# Reshaping an antibody interface on the ribonuclease P protein

The antibody covered a surface of the Bacillota ribonuclease P protein component where loops rich in glycine and alanine lay beside charged side chains from strands and helices. None of the binders described here was made or assayed, so every structure and outcome is a computed prediction.

Target: MRAETLQRNEEFQELYRHGRSYVGRCVVVYALARGAGGTRVGFTVGKKVGHAVERNRVRRRLREIYRLLYPELASGFDLVIVARGRAKAAPHGVLAGELKGLLRRAGVLAGEEKNA

Starting antibody Fv: VH: DVQLQESGPSLVKPSQTLSLTCSVTGDSVRINIWSWIRKFPGNRLEYMGYVAGGGQIYYNPSLKSRISITRDTSKNQYYLDLNSVTTEDTATYYCANLGKSYWGQGTLVTVSA VL: DIVLTQSPATLSVTPGNSVSLSCRASQSVSNYLHWYQQKSHESPRLLIKYASQSVSGIPSRFSGSGSGTDFTLSINSVETEDFGMYFCQQSRSLPLTFGGGTKLEIK

A model of the two together, with the target as the first chain:
């Protein structure tokens, strides 16, 4: 099934207002646990990233990283992923690693499994 | 396979604190969302609240000053405390992961003098 | 809170006949509406998720439809094991809420 998205501005505002934030250098994740259903996501790109072309590129990069992670994510969360100014120039691995780490802190992605 | 099991007293006196434990096997309370739900006599279900991965907590406003949900990740358990109970808190209490549709078997708690 | 109103409160049916159970939301829940069955002395069992999506292990005679505020659970050719309580539940906003239930009983 495809990743579900937040559809209305008021849903984003609820995340900013009532969600818990997890802050990285390039990305912020707001997470609000809904308790049931699939995890939904919205993407916001901060104005410090640049103009429309730059912001759309960063949005696409984050969206693709998220798409690849989606099968591993916990159900029942609403998320807003915010790109900060540093995201513009961040290498793919840095951006992906940071997003994974924030999602692990939020309890949406399982921690690294320790196998001996 | 994930299993949830409620435990705690079946009888609580008015004004006391109702305390329940949910023991989780087959999944970690460090991830996902772990809820408490109760069913009153007459089959009305009420969502009480959750503790989630990352430590997020939600309490139904109808219970807000009386409810506490906590977890112990080393024991893989999470807990319900409901303060100042009255006979109207008599219900079957369920722990649940609603996102994956895992429910405990339920435990009836009667509040009676 | 989003109020879910289920009707009828009780539905009597002869096994083999088909029934429909209604759930109406006080405001739109989009497709974030789920159906549960609960038999005596058992935990709720998820039947339909997201208004109309099937759930693994649930007989195909159960189906759901609707979106927004009006939802229907259909049971084609009711079997004796289907008698019990049926609840709808919304996951659009907190607190999560349940309908008051429909009791399905033998006629």
């Amino acid at each position: 099934m495809r990743a579900e998205t937040l559809q209305r501005n008021e849903e984003f505002q609820e995340l900013y207002r009532h969600g818990r934030s997890y802050v990285g250098r390039c990305v912020v994740v707001y997470a609000l646990a809904r308790g049931a259903g699939g995890t939904r996501v919205g993407f916001t790109v901060g104005k410090k990233v640049g103009h429309a072309v730059e912001r759309n590129r960063v949005r696409r990069r984050l969206r693709e990283i998220y798409r690849l992670l989606y099968p591993e994510l916990a159900s029942g969360f609403d998320l807003v992923i915010v790109a900060r100014g540093r995201a513009k120039a961040a290498p793919h691995g840095v951006l992906a690693g940071e997003l994974k780490g924030l999602l692990r802190r939020a309890g949406v992605l399982a921690g690294e499994e320790k196998n001996a | 396979d994930v299993q949830l099991q409620e435990s705690g007293p079946s009888l609580v006196k008015p004004s006391q604190t109702l305390s329940l434990t949910c023991s989780v096997t087959g999944d970690s309370v460090r991830i996902n969302i772990w809820s408490w739900i109760r069913k009153f006599p007459g089959n009305r279900l009420e969502y009480m609240g959750y503790v989630a991965g990352g430590g997020q907590i939600y309490y139904n406003p109808s219970l807000k000053s009386r409810i506490s949900i906590t977890r112990d990740t080393s024991k893989n358990q999470y807990y319900l405390d409901l303060n100042s109970v009255t006979t109207e808190d008599t219900a079957t209490y369920y722990c649940a992961n609603l996102g994956k549709s895992y429910w405990g078997q339920g435990t009836l708690v009667t509040v009676s003098a | 809170d989003i109020v879910l109103t289920q009707s009828p409160a009780t539905l009597s049916v002869t096994p083999g006949n088909s029934v429909s159970l209604s759930c109406r939301a006080s405001q739109s829940v989009s497709n974030y509406l789920h159906w549960y069955q609960q038999k005596s002395h058992e935990s709720p069992r998820l039947l339909i998720k997201y208004a109309s999506q099937s759930v693994s292990g649930i007989p195909s005679r159960f189906s759901g439809s609707g979106s927004g505020t009006d939802f229907t659970l259909s049971i084609n050719s009711v079997e004796t094991e289907d008698f019990g309580m049926y609840f709808c539940q919304q996951s659009r906003s907190l607190p999560l809420t349940f309908g008051g239930g429909t009791k399905l009983e033998i006629k």

Numbering runs sequentially along each chain rather than by an antibody scheme. Antibody residues are marked heavy or light, and unmarked residues belong to the target.

## The loops facing R20, R34 and R40

The first mutant, light Y32L/L96F, was predicted to bind about as well as the starting antibody, which remained the current lead. Light Y32 had rested against R40, whereas leucine only grazed it. Light F96 kept the G35 contact and added R34, so gain and loss may have cancelled.

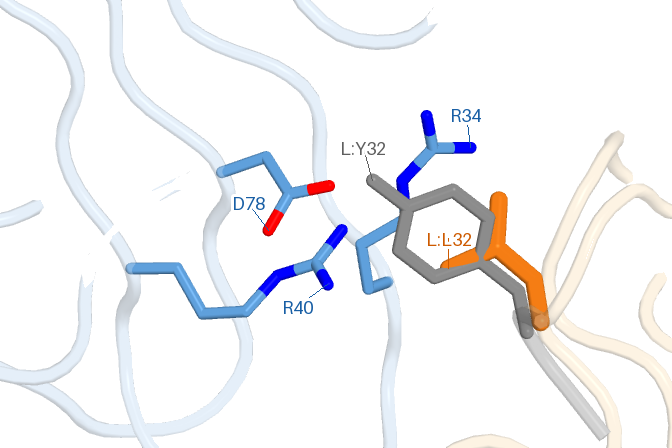
Light Y32L near R34, R40 and D78, with the old binder overlaid on the new pose, the old side chain gray, the new orange and target residues blue. Throughout, dashed lines are the polar contacts of just the one model drawn; the text counts only contacts that most of the models share.

Heavy Y50S/Q56L was predicted to bind better and became the current lead. Serine gave up the tyrosine's contact with A33, while leucine settled against R20, which glutamine had only brushed. Leucine can suit an arginine's aliphatic stem, but this mutant alone could not apportion the credit.

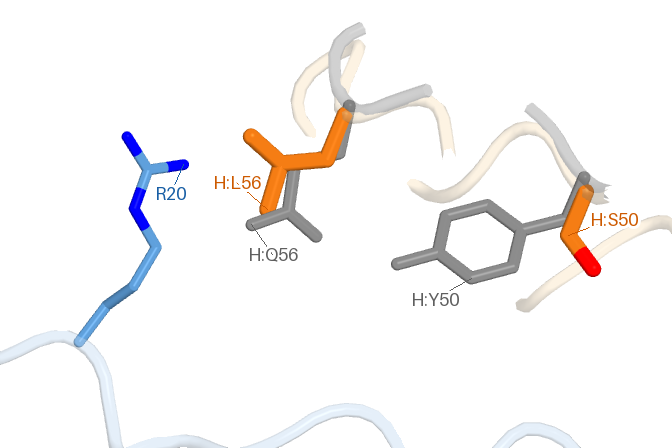
Heavy Q56L and Y50S with R20, the old binder overlaid on the new pose.

With light N31D, the antibody was predicted to bind far better, and the substitution was kept. Asparagine had scarcely reached E11 and R40, but aspartate formed a salt bridge with R40. That pairing probably outweighed both repulsion from E11 and light Y32's lost contacts with R40.

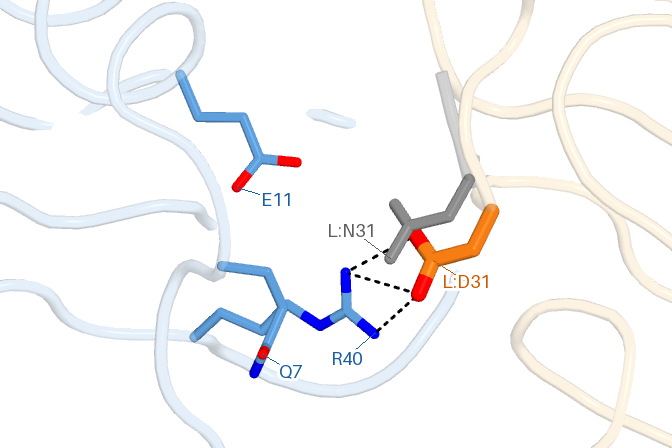
Light N31D beside Q7, E11 and R40.

## Around A33, A74 and G107

Heavy I31D/I33T with light S91T was predicted to bind far worse. Heavy position 31 lost A74 and A110, and heavy position 33 retained only G35, losing A33, G76 and F77. Although light T91 gained a backbone hydrogen bond to R34, the pose shifted. Polar side chains may fit this largely nonpolar patch poorly.

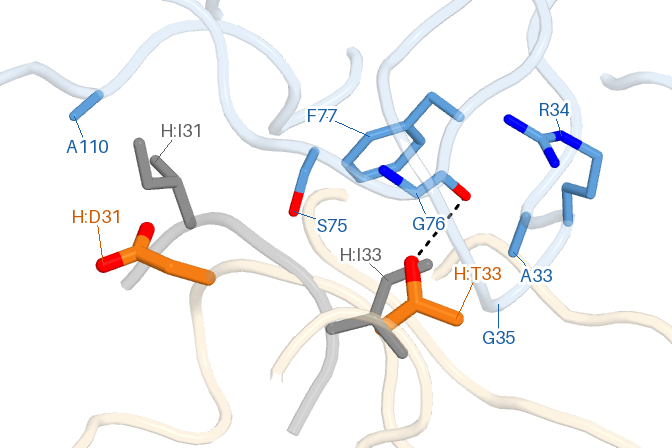
Heavy I31D and I33T with target residues including A33, G35, F77 and A110.

Combining heavy G54N with light Y50A/L96F also gave far worse predicted binding. The asparagine added hydrogen bonds to Y22 and the A106 backbone, and the phenylalanine added R34. However, light A50 lost the tyrosine's packing against G37 and R40 and its hydrogen bond to the G38 backbone, plausibly the greater cost.

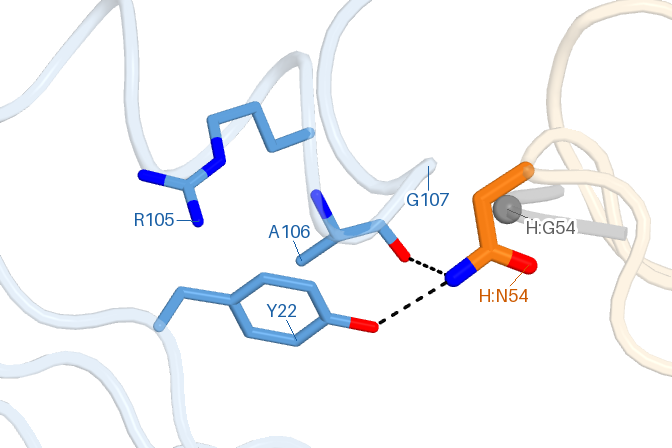
Heavy G54N near Y22, R105, A106 and G107.

The reversion heavy S50Y was predicted to bind far worse. Serine had made no lasting contact, while tyrosine lay against A33 and hydrogen-bonded to its backbone. Elsewhere, heavy I31 lost A74, heavy K100 lost S75 and light S30 lost R8, suggesting that the ring disturbed other contacts in this background.

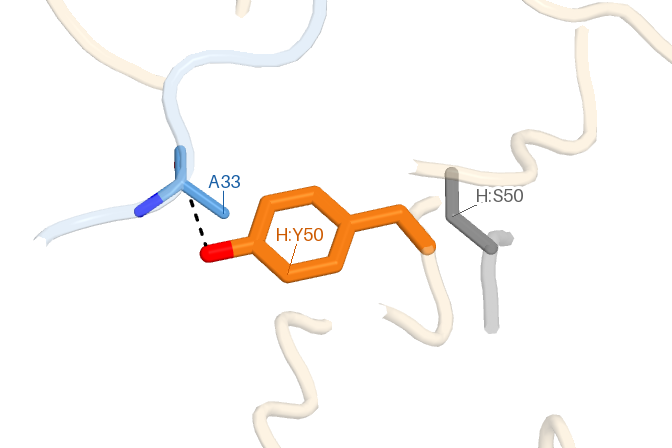
Heavy S50Y beside A33.

Heavy G53D with light D31I/Y32F was predicted to bind worse. Heavy D53, like the glycine before it, hardly engaged the target. Light I31 could not keep the R40 salt bridge, and light F32 lacked the hydroxyl to bond with D78; either loss could have contributed.

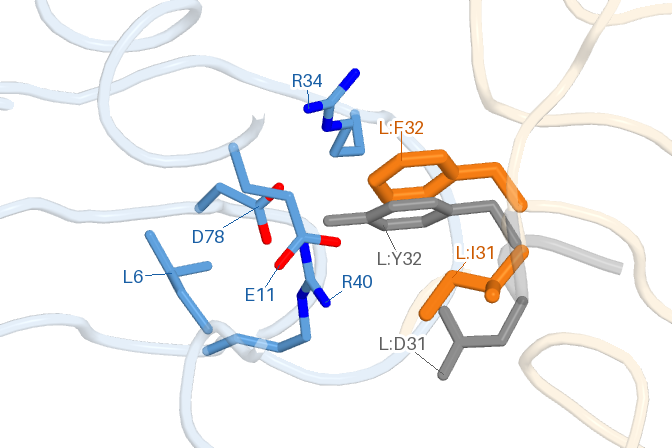
Light D31I and Y32F near E11, R34, R40 and D78.

Heavy S50Y/G53A/G54A was predicted to bind better and took over as the current lead. Heavy A53 firmed up a glancing contact with G107, heavy A54 skimmed R104 through G107, and heavy Y50 only brushed A33. Heavy L56 also gained F77, and heavy L98 gained a backbone hydrogen bond with G37. The alanines may have stiffened the loop into a shape that tolerated the tyrosine.

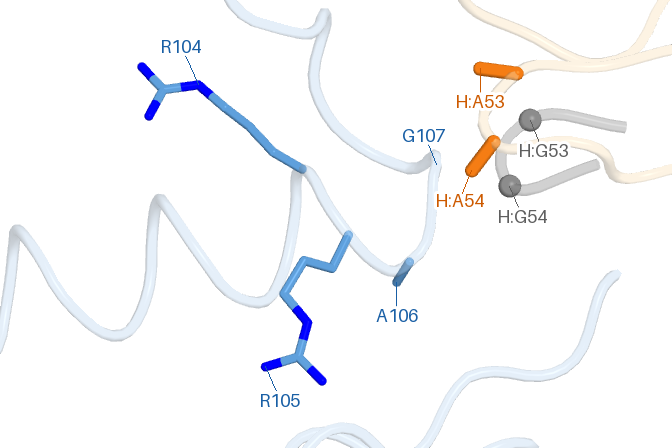
Heavy G53A and G54A alongside R104, R105, A106 and G107.

## Along R34 to R40 and S75 to D78

On its own, light Y32F was predicted to bind worse. Tyrosine had hydrogen-bonded to R34 and D78, whereas phenylalanine simply lay against R34 and R40. Light D31 also traded its R40 salt bridge for one with R8. The hydroxyl therefore seemed to organize this charged cluster.

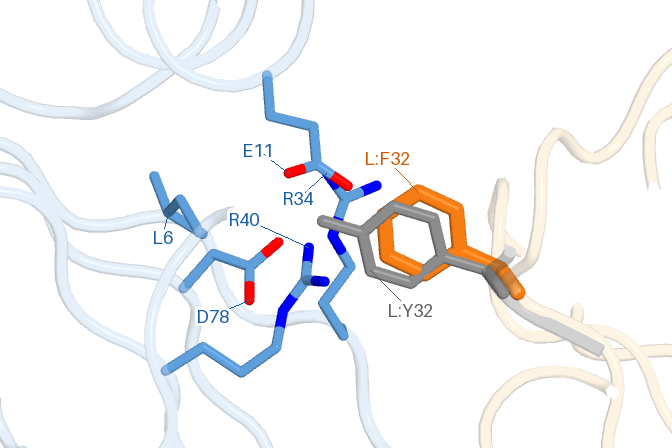
Light Y32F among L6, E11, R34, R40 and D78.

Predicted binding was far worse for heavy L98F with light Y50V/Q89Y. Heavy F98 preserved the A36 and G37 contacts, and light position 89 stayed marginal. Light V50, however, lost G37, G38 and R40. This echoed the earlier alanine there, though neither replacement was tested alone.

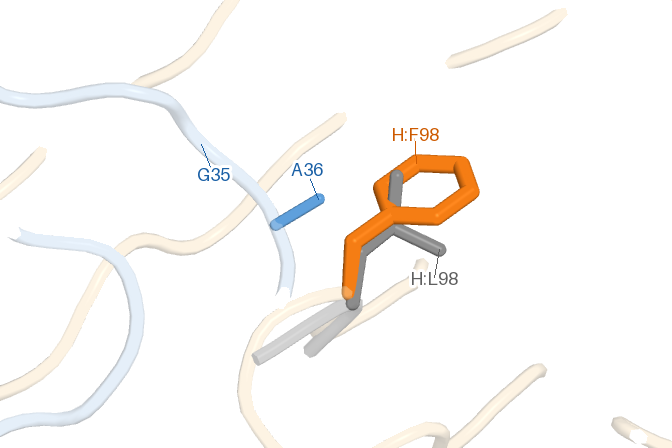
Heavy L98F beside G35 and A36.

Heavy I33T with light R92H was predicted to bind far worse. Threonine exchanged packing against G35, G76 and F77 for a hydrogen bond to the S75 backbone. Histidine still met E14, but through packing and a hydrogen bond instead of arginine's salt bridge. The new interactions apparently did not repay the old.

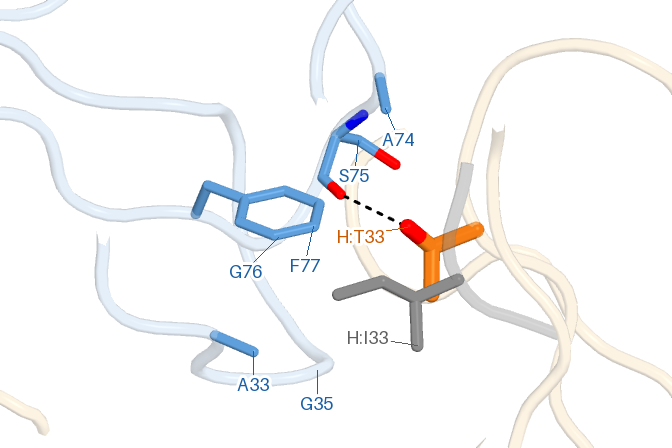
Heavy I33T with target residues including G35, S75, G76 and F77.

## The stretch from R104 to A110

Reverting a single alanine, heavy A54G, gave a mutant predicted to bind far worse. The faint contacts with R104 through G107 vanished, heavy I31 lost A74 and L109, and heavy L56 lost F77. Because the methyl group had touched so little, its value probably lay in restricting the loop's shape.

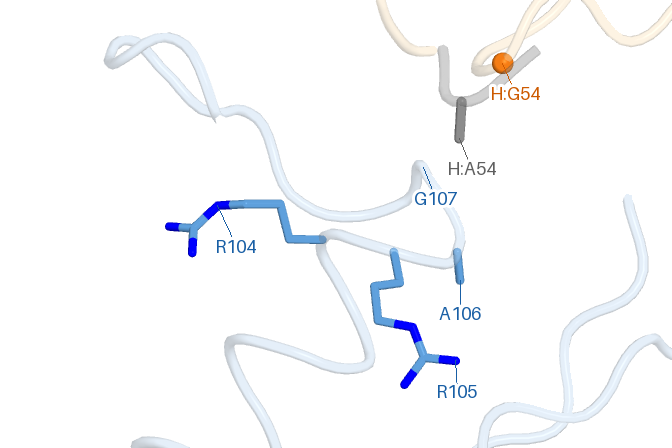
Heavy A54G near R104, R105, A106 and G107.

Heavy I31N was likewise predicted to bind far worse. Isoleucine had nestled among A74, V108, L109 and A110. Asparagine lost V108 and L109 while gaining a hydrogen bond to the E72 backbone, which suggested that nonpolar coverage mattered more here.

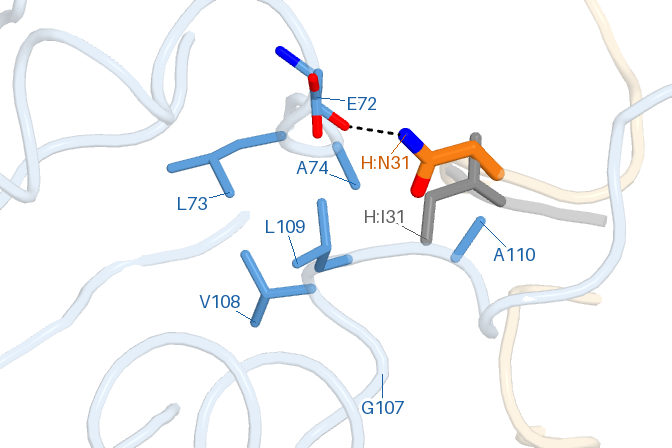
Heavy I31N with target residues including E72, A74, V108 and L109.

## The acidic helix and the A36 loop

Heavy L56I with light D31E/R92F was predicted to bind worse. Heavy I56 lost leucine's close fit against R20 and F77. Light E31 kept the negative charge but not the R40 salt bridge, and light F92 replaced the E14 salt bridge with packing along E10, E11 and E14. Even conservative swaps may have spoiled the geometry.

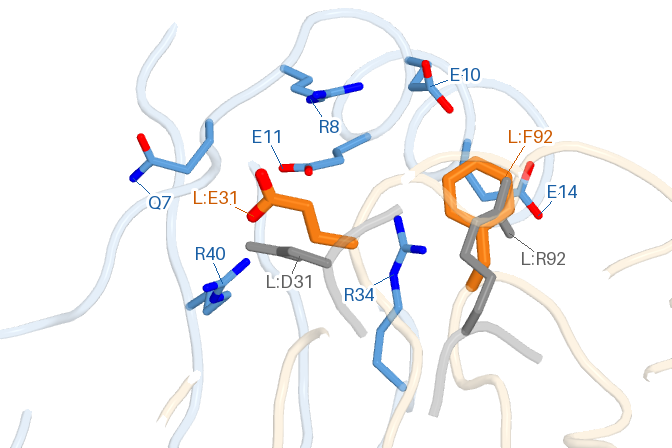
Light D31E and R92F near R8, E10, E11, E14 and R40.

For heavy L98K with light S91T, predicted binding was far worse. Heavy L98 had contacted A36 and G37, and light S91 had grazed R34 and A36. The mutant could not be placed reliably on the target, so no new contacts explained the result.

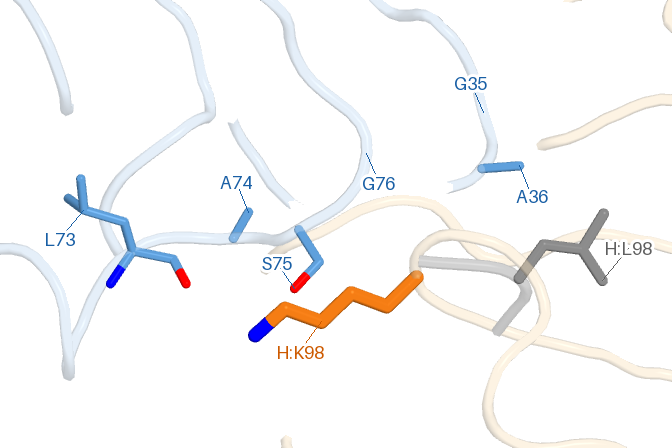
Heavy L98K overlaid on the earlier design's pose, near G35, A36 and L73 through G76.

## The heavy loops facing A74 and G107

Heavy I31T/L98I was predicted to bind far worse. Threonine left the isoleucine's nonpolar patch and merely skimmed G107. Heavy I98 kept A36 but lost the backbone hydrogen bond with G37, so either substitution could have been costly.

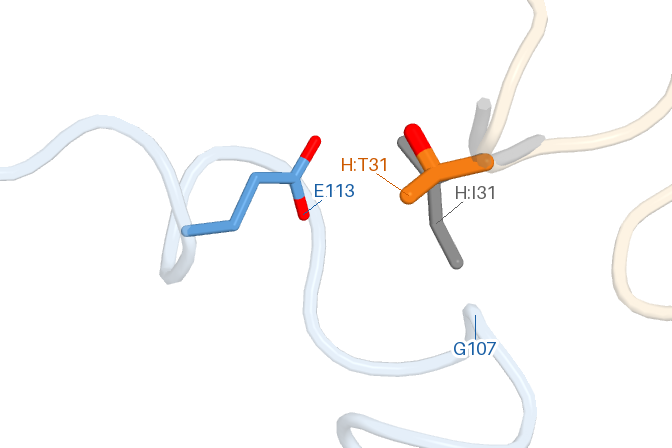
Heavy I31T near G107 and E113, the old binder overlaid on the new pose.

The heavy N32R/A53Q mutant was also predicted to bind far worse. Heavy N32 had touched A74 and bonded to the S75 backbone, while heavy A53 had sat against G107. Longer side chains might have crowded these sites, but the modelled pose was too uncertain to tell.

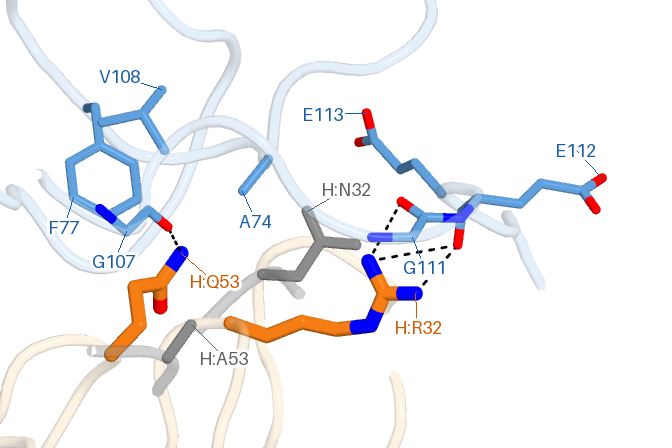
Heavy N32R and A53Q with target residues including A74, F77 and G107.

Heavy I31V, one carbon shorter, was predicted to bind far worse. Valine retained A74, L109 and A110 but missed V108, and heavy L98 lost its bond with G37. Nonpolar character was apparently insufficient without isoleucine's reach.

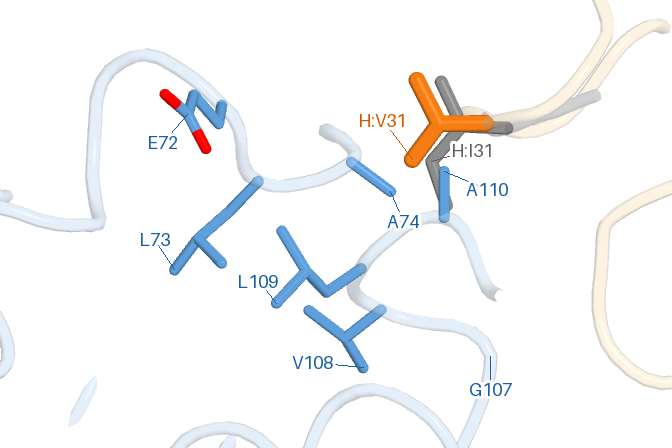
Heavy I31V near A74, V108, L109 and A110.

## The whole interface

The best design carried heavy G53A/G54A/Q56L and light N31D, with heavy position 50 back at its original tyrosine. It was predicted to bind far better than the starting antibody, and its interface was modelled with confidence.

Final antibody Fv: VH: DVQLQESGPSLVKPSQTLSLTCSVTGDSVRINIWSWIRKFPGNRLEYMGYVAAAGLIYYNPSLKSRISITRDTSKNQYYLDLNSVTTEDTATYYCANLGKSYWGQGTLVTVSA VL: DIVLTQSPATLSVTPGNSVSLSCRASQSVSDYLHWYQQKSHESPRLLIKYASQSVSGIPSRFSGSGSGTDFTLSINSVETEDFGMYFCQQSRSLPLTFGGGTKLEIK

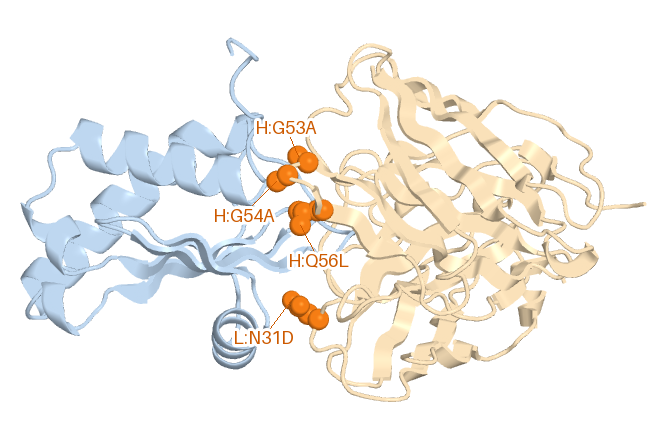
The final complex, with the target pale blue, the binder pale orange and side chains that differ from the start as orange spheres.

On the heavy chain, the predictions favored nonpolar side chains of closely matched shape: isoleucine at 31 against A74 and V108 through A110, isoleucine at 33 against G35, G76 and F77, leucine at 56 against R20 and F77, and leucine at 98 beside A36. Of these, only heavy 31 was probed alone. They also favored keeping heavy N32 and placing alanines at heavy 53 and 54, with tyrosine at heavy 50 faring well alongside both alanines.

On the light chain, they favored specific polar partners: aspartate at 31 for R40, tyrosine at 32 for R34 and D78 and, on the evidence of combined mutants, tyrosine at 50 for G37, G38 and R40 and arginine at 92 for E14. They argued against shortening heavy I31, making the heavy chain's nonpolar contacts polar, restoring glycine at heavy 54, or giving up the light chain's salt bridges and tyrosine hydrogen bonds.